The binder covers a long stretch of the target's first helix, which runs from greasy side chains to charged and polar ones. It also reaches a polar patch farther along the chain and a segment near the C-terminus. The target is the HTH-type transcriptional regulator MgrA from Cytophagales, or possibly one domain of it.

Target sequence: MSTLKILVNIRKIVRSLNLESKSIQKDFGLSMTQLLSLNHLLQCEHYQSTHRHLMELLSLNSSTVTGIINRLEKKSLVARLPKSGDKRITYVVLTAKGMKLLEDAPNVLHDRLAKKLGSLSEKEQREVNSSLEIIVSAMEIKEIEASPLLIAGEPLED

The starting binder has 65 residues, forming two helices joined by an acidic loop: SEREEIIRILKEIIPDLEDFIKFLKAEADDDDDDDDDNEELKEQIRVLEELRSSFISLLRRYENQ

Here is the predicted structure of the unmutated complex.
């Protein structure tokens, strides 16, 4: 596959994410991550999950997930449950308003992608991931090469 | 030539990233006075700005060939 074909595909991915994010904001006043969080809760038993599970699902740190929950709660789309049992655990539940919003939501790009990737064999999934790792690694290498340390004559990190 | 086509697509990717970054920054500004902070948007913006910088460096390399 030529370099040009790879770059065209990267542009398609960037444009798709941009357009989907804009559509979600226009139609629902939400970020893509916020909508993904709501969809996760809809699929959970009793429409509830934990702060920790959202951190794992989204690959985000604690303060970022707290911010997401705060913004969704401000919009009355989720609620924090009163603490009981283990008070270190924060439970979050989807509200009736949140469930109604999701009924009107378009098919989110991430859900479509997850469904299609889930239909692939494990071998096929590994091949897709390996290709993405190559692209990600190439981007990180180029950022390191543009480091001011190289221009200033300082030793490379390692 | 393939080089010229690569330069053209890079010159298209960069503004597409800038438009996406501008959108996310505008979304962040709607809530920038709250205590709950929009760290998710700030992280997305940071990643996209790094990606934009990488494509600018790549464009310069192809233009200088």
């Amino acid at each position: 596959m030529s370099t040009l074909k790879i770059l065209v595909n990267i542009r398609k991915i960037v444009r798709s994410l941009n357009l989907e994010s804009k559509s979600i904001q226009k139609d629902f006043g939400l970020s893509m991550t916020q909508l993904l969080s709501l969809n996760h809760l809809l699929q959970c038993e009793h429409y509830q999950s934990t702060h920790r599970h959202l951190m794992e699902l989204l690959s985000l740190n604690s303060s970022t997930v707290t911010g997401i929950i705060n913004r969704l709660e401000k919009k009355s789309l989720v609620a924090r449950l009163p603490k009981s049992g283990d008070k270190r655990i924060t439970y979050v539940v989807l509200t009736a308003k949140g469930m109604k919003l999701l009924e009107d939501a378009p098919n989110v790009l991430h859900d479509r992608l997850a469904k299609k990737l889930g239909s692939l064999s494990e071998k096929e999934q590994r091949e897709v991931n390996s290709s993405l790792e190559i692209i990600v690694s190439a981007m990180e290498i180029k950022e390191i090469e543009a480091s001011p340390l190289l221009i200033a004559g300082e030793p490379l990190e390692d | 030539s393939e080089r010229e086509e690569i330069i053209r697509i890079l010159k298209e990717i960069i503004p597409d990233l800038e438009d996406f970054i501008k959108f996310l920054k505008a979304e962040a500004d709607d809530d920038d006075d709250d205590d709950d902070d929009n760290e998710e948007l700030k992280e997305q913006i940071r990643v996209l700005e790094e990606l934009r910088s990488s494509f600018i460096s790549l464009l310069r390399r192809y233009e200088n060939q």

Nothing here is measured in a lab: every structure and every outcome is a computer prediction. Each variant makes several swaps in the template, the best design so far, and is compared with it. Swaps are always in the binder.

## Variant 1

What happens with I to V at position 9, L to V at 10 and E to L at 43?

Prediction: The modelled interaction gets stronger, and this variant becomes the template. In helix 1, the smaller V9 keeps isoleucine's contacts with target L4, L7 and V8, while V10 only grazes L7, where leucine rested. In helix 2, L43 brushes target L60, whereas glutamate had no steady partner. The backbone of binder D37 also gains a hydrogen bond to target R71. No single swap can take the credit.

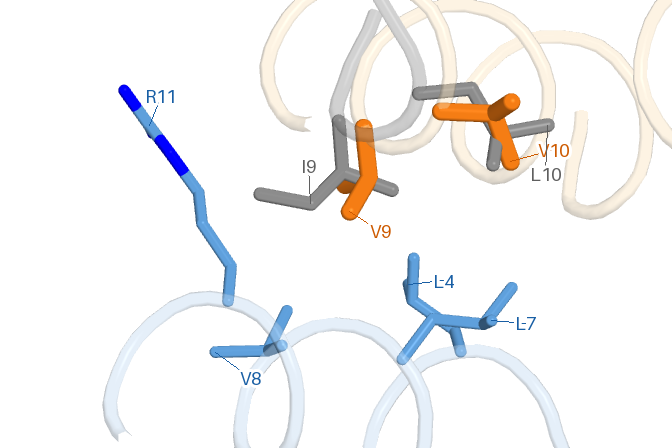
I to V at 9 and L to V at 10 beside target L4, L7, V8 and R11, with old side chains gray, new ones orange and target residues blue. Dashes in these pictures mark polar contacts in a single prediction; some don't hold up in repeat predictions, and the text doesn't count them.

## Variant 2

What about F to Y at position 20, D to N at 34 and L to F at 43?

Prediction: The modelled interaction gets much weaker. Y20 keeps phenylalanine's place against target L17, N18 and S21 and adds a hydrogen bond to S21. F43 sits more fully on target L60, and loop position 34 has no steady contact either way. These contacts do not explain the loss.

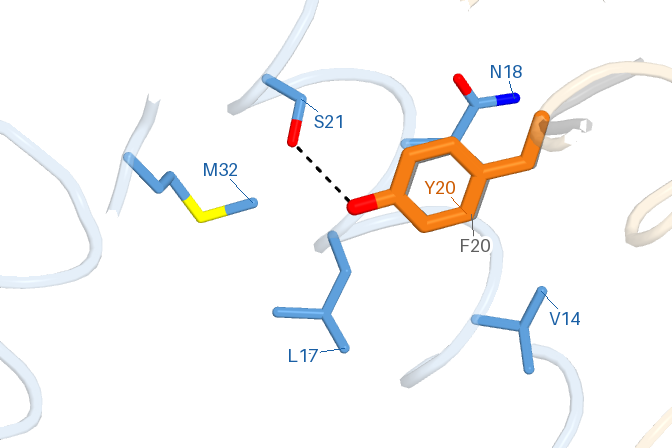
F to Y at 20, with target V14, L17, N18, S21 and M32.

## Variant 3

How does the template take F to L at position 20, D to Q at 32 and Q to N at 44?

Prediction: A far weaker modelled interaction results, with no reliable placement of the binder. Leucine lacks the broad ring that F20 lays against the target helix, and asparagine may be too short for Q44's hydrogen bond to target T33. Binder D32 had no steady partner to lose.

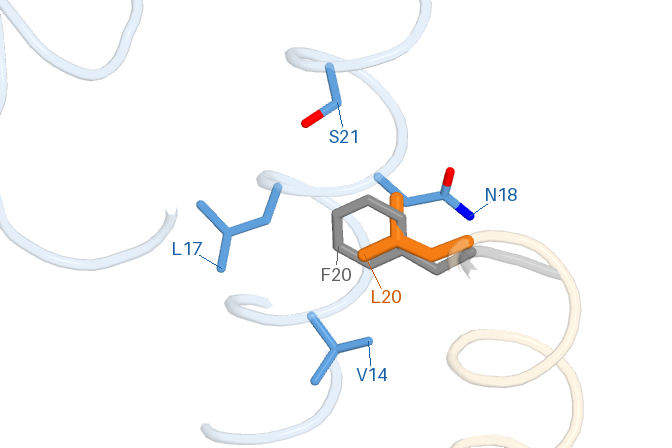
F to L at 20, with target V14, L17, N18 and S21.

## Variant 4

Suppose we make F to M at position 20, E to S at 39 and F to W at 55?

Prediction: The modelled interaction weakens sharply, and the binder's position becomes uncertain. In the template, F20 lies on the target's first helix, E39 on target T64, and F55 on target I10 and M139. A flexible methionine, a short serine and a bulky tryptophan could each fit its site less well.

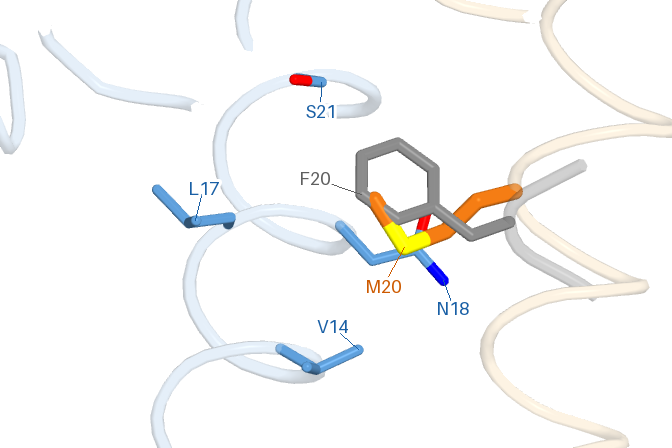
F to M at 20 beside target V14, L17, N18 and S21.

## Variant 5

What follows from F to D at position 23, D to Q at 37 and E to N at 40?

Prediction: Much weaker is the modelled result, with no trustworthy arrangement of the chains. Aspartate removes the ring that covered target S21, K22 and Q25. Asparagine lacks the charge that paired E40 with target R71, and has less reach toward S31, T33 and I68. D37 bonded to R71 through its backbone, so that swap is harder to judge.

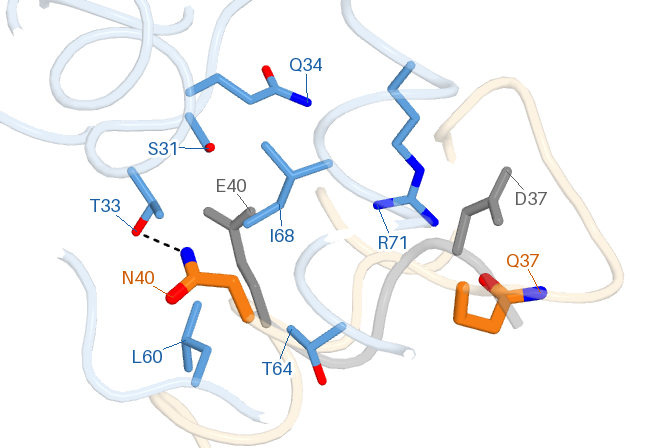
E to N at 40 and D to Q at 37, with target S31, T33, Q34, T64, I68 and R71.

## Variant 6

What do E to Q at position 5, E to W at 27 and L to G at 41 do?

Prediction: They make the modelled interaction weaker. Q5 still touches target L4, and W27 extends glutamate's contact with target Q25 to G29, L30 and S31. But G41 loses a faint touch on S31, and hydrogen bonds from binder Q44 to target T33 and binder D37 to target R71 disappear, though D37 finds N70. Glycine may loosen helix 2, outweighing the added surface.

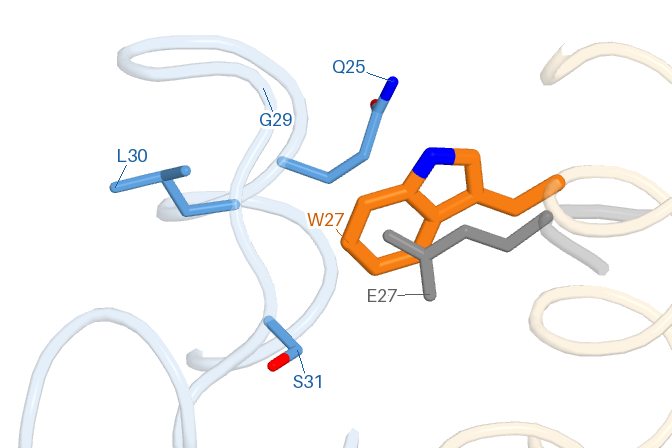
E to W at 27, with target Q25, G29, L30 and S31.

## Variant 7

Where do E to L at position 5, F to R at 20 and E to Y at 27 lead?

Prediction: The modelled interaction becomes far weaker, leaving no dependable structure of the complex. E5 rested on target L4 and E27 on target Q25. Arginine at 20 is a plausible culprit, since it puts a charge where a ring met target L17, but it is not tested alone.

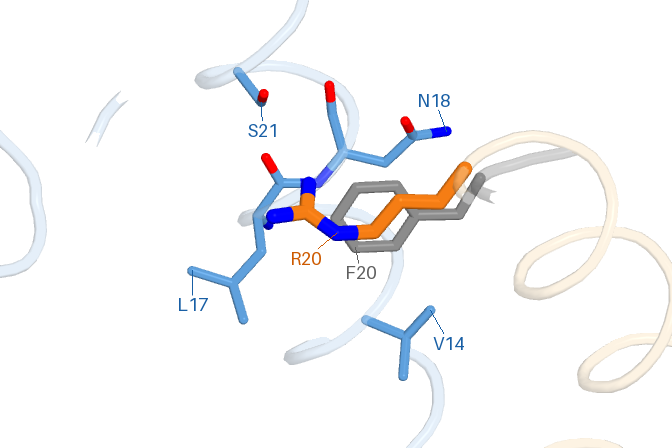
F to R at 20 near target V14, L17, N18 and S21.

## Variant 8

What if we combine E to L at position 2, L to I at 17 and E to S at 40?

Prediction: This combination weakens the modelled interaction. L2 settles on target L4, which glutamate only skimmed, but the branched I17 nearly loses leucine's contact with target V14. S40 hydrogen-bonds to target T33 while giving up S31, I68 and the salt bridge to R71. Serine may be too small for this pocket.

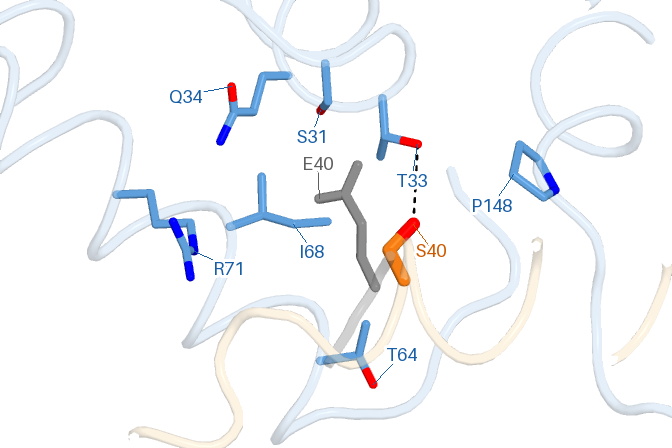
E to S at 40, with target S31, T33, Q34, T64, I68 and R71.

## Variant 9

How do I to F at position 13, N to E at 38 and Q to Y at 44 fare?

Prediction: The modelled interaction is much weaker, and the binder finds no convincing position. I13 lay against target R11, Q44 bonded to target T33, and N38 only brushed target R71. Rings at 13 and 44 may crowd sites that hold slimmer side chains.

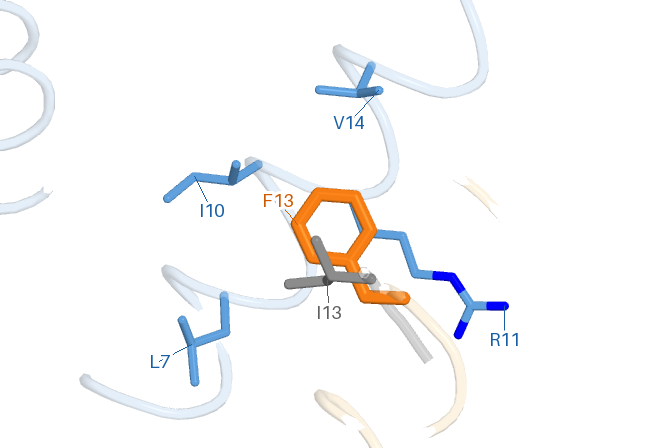
I to F at 13, with target L7, I10, R11 and V14.

## Variant 10

What comes of D to K at position 36, E to Q at 50 and L to M at 51?

Prediction: A stronger modelled interaction makes this variant the new template. E50 hardly reached target K142, whereas Q50 hydrogen-bonds to its backbone and leans on I141. M51 keeps leucine's contact with target M139 and adds I141. Loop position 36 has no steady partner before or after. The gain plausibly comes from helix 2, where a neutral amide and a long, flexible side chain suit exposed backbone beside greasy residues.

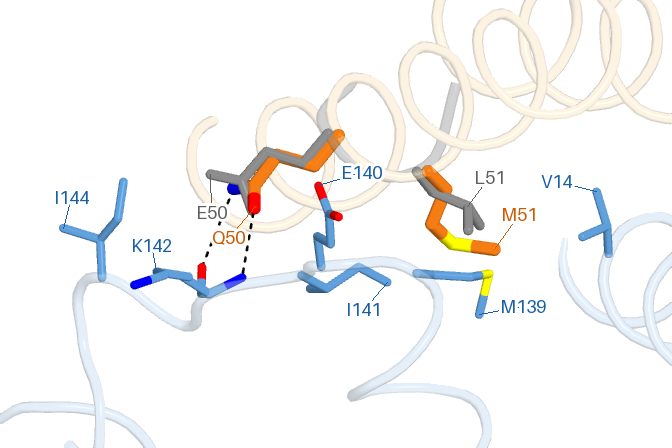
E to Q at 50 and L to M at 51, with target M139, E140, I141, K142 and I144.

## Variant 11

And A to I at position 28, D to G at 32 and E to D at 40?

Prediction: The modelled interaction is essentially unchanged, so the template stays. Position 28 makes no steady contact either way, and G32 loses the salt bridge that D32 now forms with target K74. D40 drops glutamate's hydrogen bonds to target S31 and T33 but keeps I68 and pairs with R71. Binder D37 also picks up target G67 and N70, so gains may offset losses.

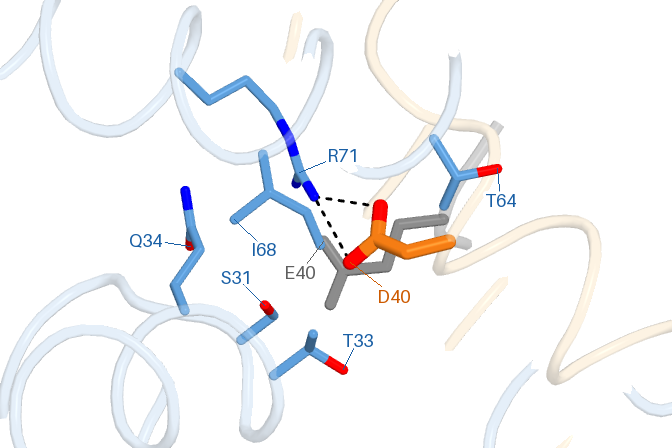
E to D at 40 among target S31, T33, Q34, T64, I68 and R71.

## Variant 12

What is the effect of I to D at position 6, F to I at 20 and F to Y at 55?

Prediction: The modelled interaction turns far weaker, with no reliable binding arrangement. Aspartate puts a charge where I6 met target T3, L4 and L7. Isoleucine removes the ring at 20, and tyrosine brings a hydroxyl toward the greasy target I10 and M139. Any of these could contribute.

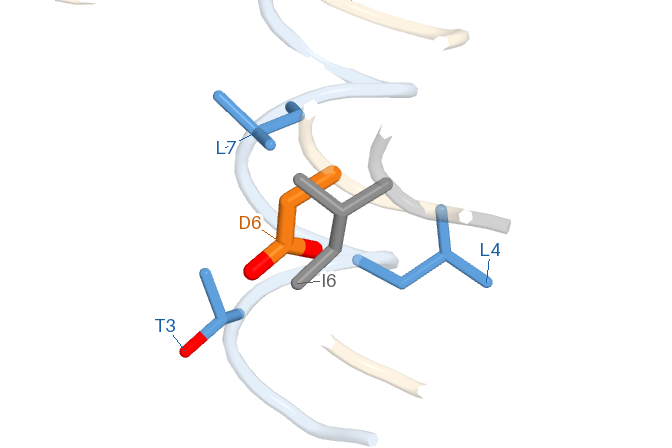
I to D at 6, with target T3, L4 and L7.

## Variant 13

What should we expect from L to V at position 17, D to Y at 19 and D to L at 37?

Prediction: We get a much weaker modelled interaction. V17 still touches target V14. Y19 leans on and hydrogen-bonds to target K22, but aspartate's salt bridge there and its bond to N18 are gone. L37 loses the backbone bond to target R71 and only skims that area. Removing acids that face basic target residues is a likely cost.

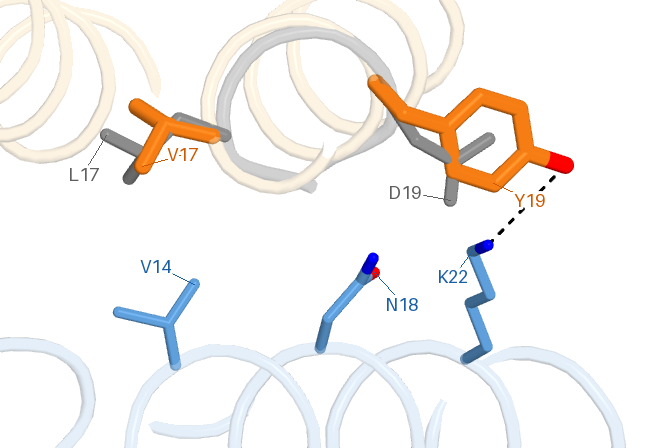
D to Y at 19 and L to V at 17, with target V14, N18 and K22.

## Variant 14

What happens with I to D at position 6, V to I at 10 and D to M at 31?

Prediction: The modelled interaction weakens greatly. D6 stays against target T3 and L7 but loses L4, while I10 meets L7 more fully than valine did. M31 gives up the loop's salt bridge to target R71. Both variants with D6 fare badly, suggesting that this greasy patch tolerates charge poorly there.

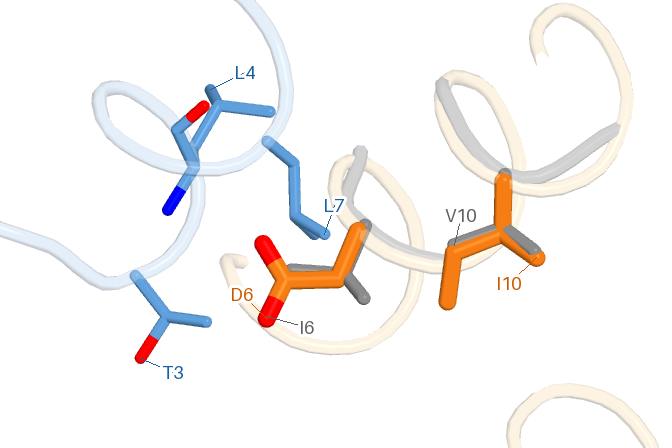
I to D at 6 and V to I at 10, with target T3, L4 and L7.

## Variant 15

How about E to D at position 12, E to K at 39 and S to I at 54?

Prediction: Here the modelled interaction gets far weaker. D12 keeps the salt bridge to target R11. K39 retains a hydrogen bond to target S63 but loses the one to T64, and I54 still touches target M139 but cannot make serine's bond to its backbone. These losses and the charge reversal may matter, though the contact changes look modest for such a drop.

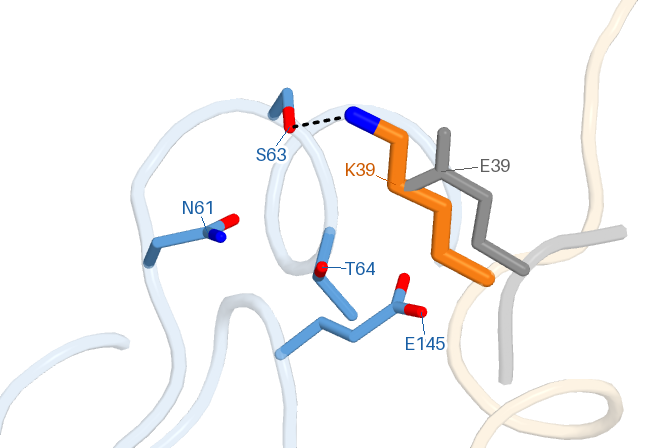
E to K at 39, with target N61, S63, T64 and E145.

## Variant 16

What do we get from F to M at position 20, F to L at 23 and E to Y at 40?

Prediction: The modelled interaction gets weaker. M20 keeps target N18 but loses L17 and S21, while L23 preserves its predecessor's contacts. Y40 stays on target I68 and trades S31 and T33 for Q34, T64 and G67. Binder D16 also loses its salt bridge to target R11. Thinner coverage at 20 may contribute, although methionine there does not always prevent a defined complex.

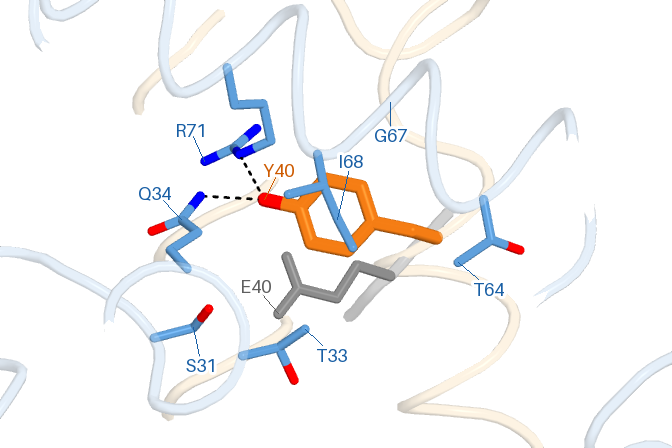
E to Y at 40, with target S31, T33, Q34, T64, G67, I68 and R71.

## What the target wants

The best design is variant 10, which also carries the swaps of variant 1. Its interface is confidently predicted, and its modelled interaction is much stronger than the starting binder's.

Final sequence: SEREEIIRVVKEIIPDLEDFIKFLKAEADDDDDDDKDNEELKLQIRVLEQMRSSFISLLRRYENQ

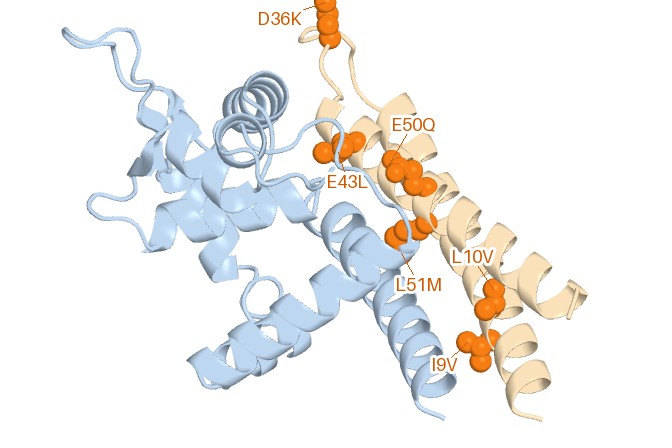
The final complex, with the target pale blue, the binder pale orange and side chains that differ from the start as orange spheres.

Along binder helix 1, the predictions favor aliphatic side chains at 6, 9, 13 and 17, facing target L4, L7, V8, V14 and the stem of R11. Acids at 12, 16 and 19 complement target R11 and K22. Phenylalanines at 20 and 23 cover the stretch from target L17 to Q25. Every variant replacing F20 has a weaker modelled interaction, though always alongside other swaps.

In the loop and early helix 2, they favor acids: D31 for target R71, E39 for target S63 and T64, and E or D at 40 near target I68. Farther along, Q50 and S54 bond to the target's backbone, while M51 and F55 cover the greasy patch formed by target I10, M139 and I141.

The predictions argue against charge at 6 or 20, rings at 13 or 44, glycine at 41, and removing the acids at 19, 31, 39 or 40. These are inferences from grouped swaps, and the variants carrying Y20 and W27 show that extra contacts need not bring a stronger modelled interaction.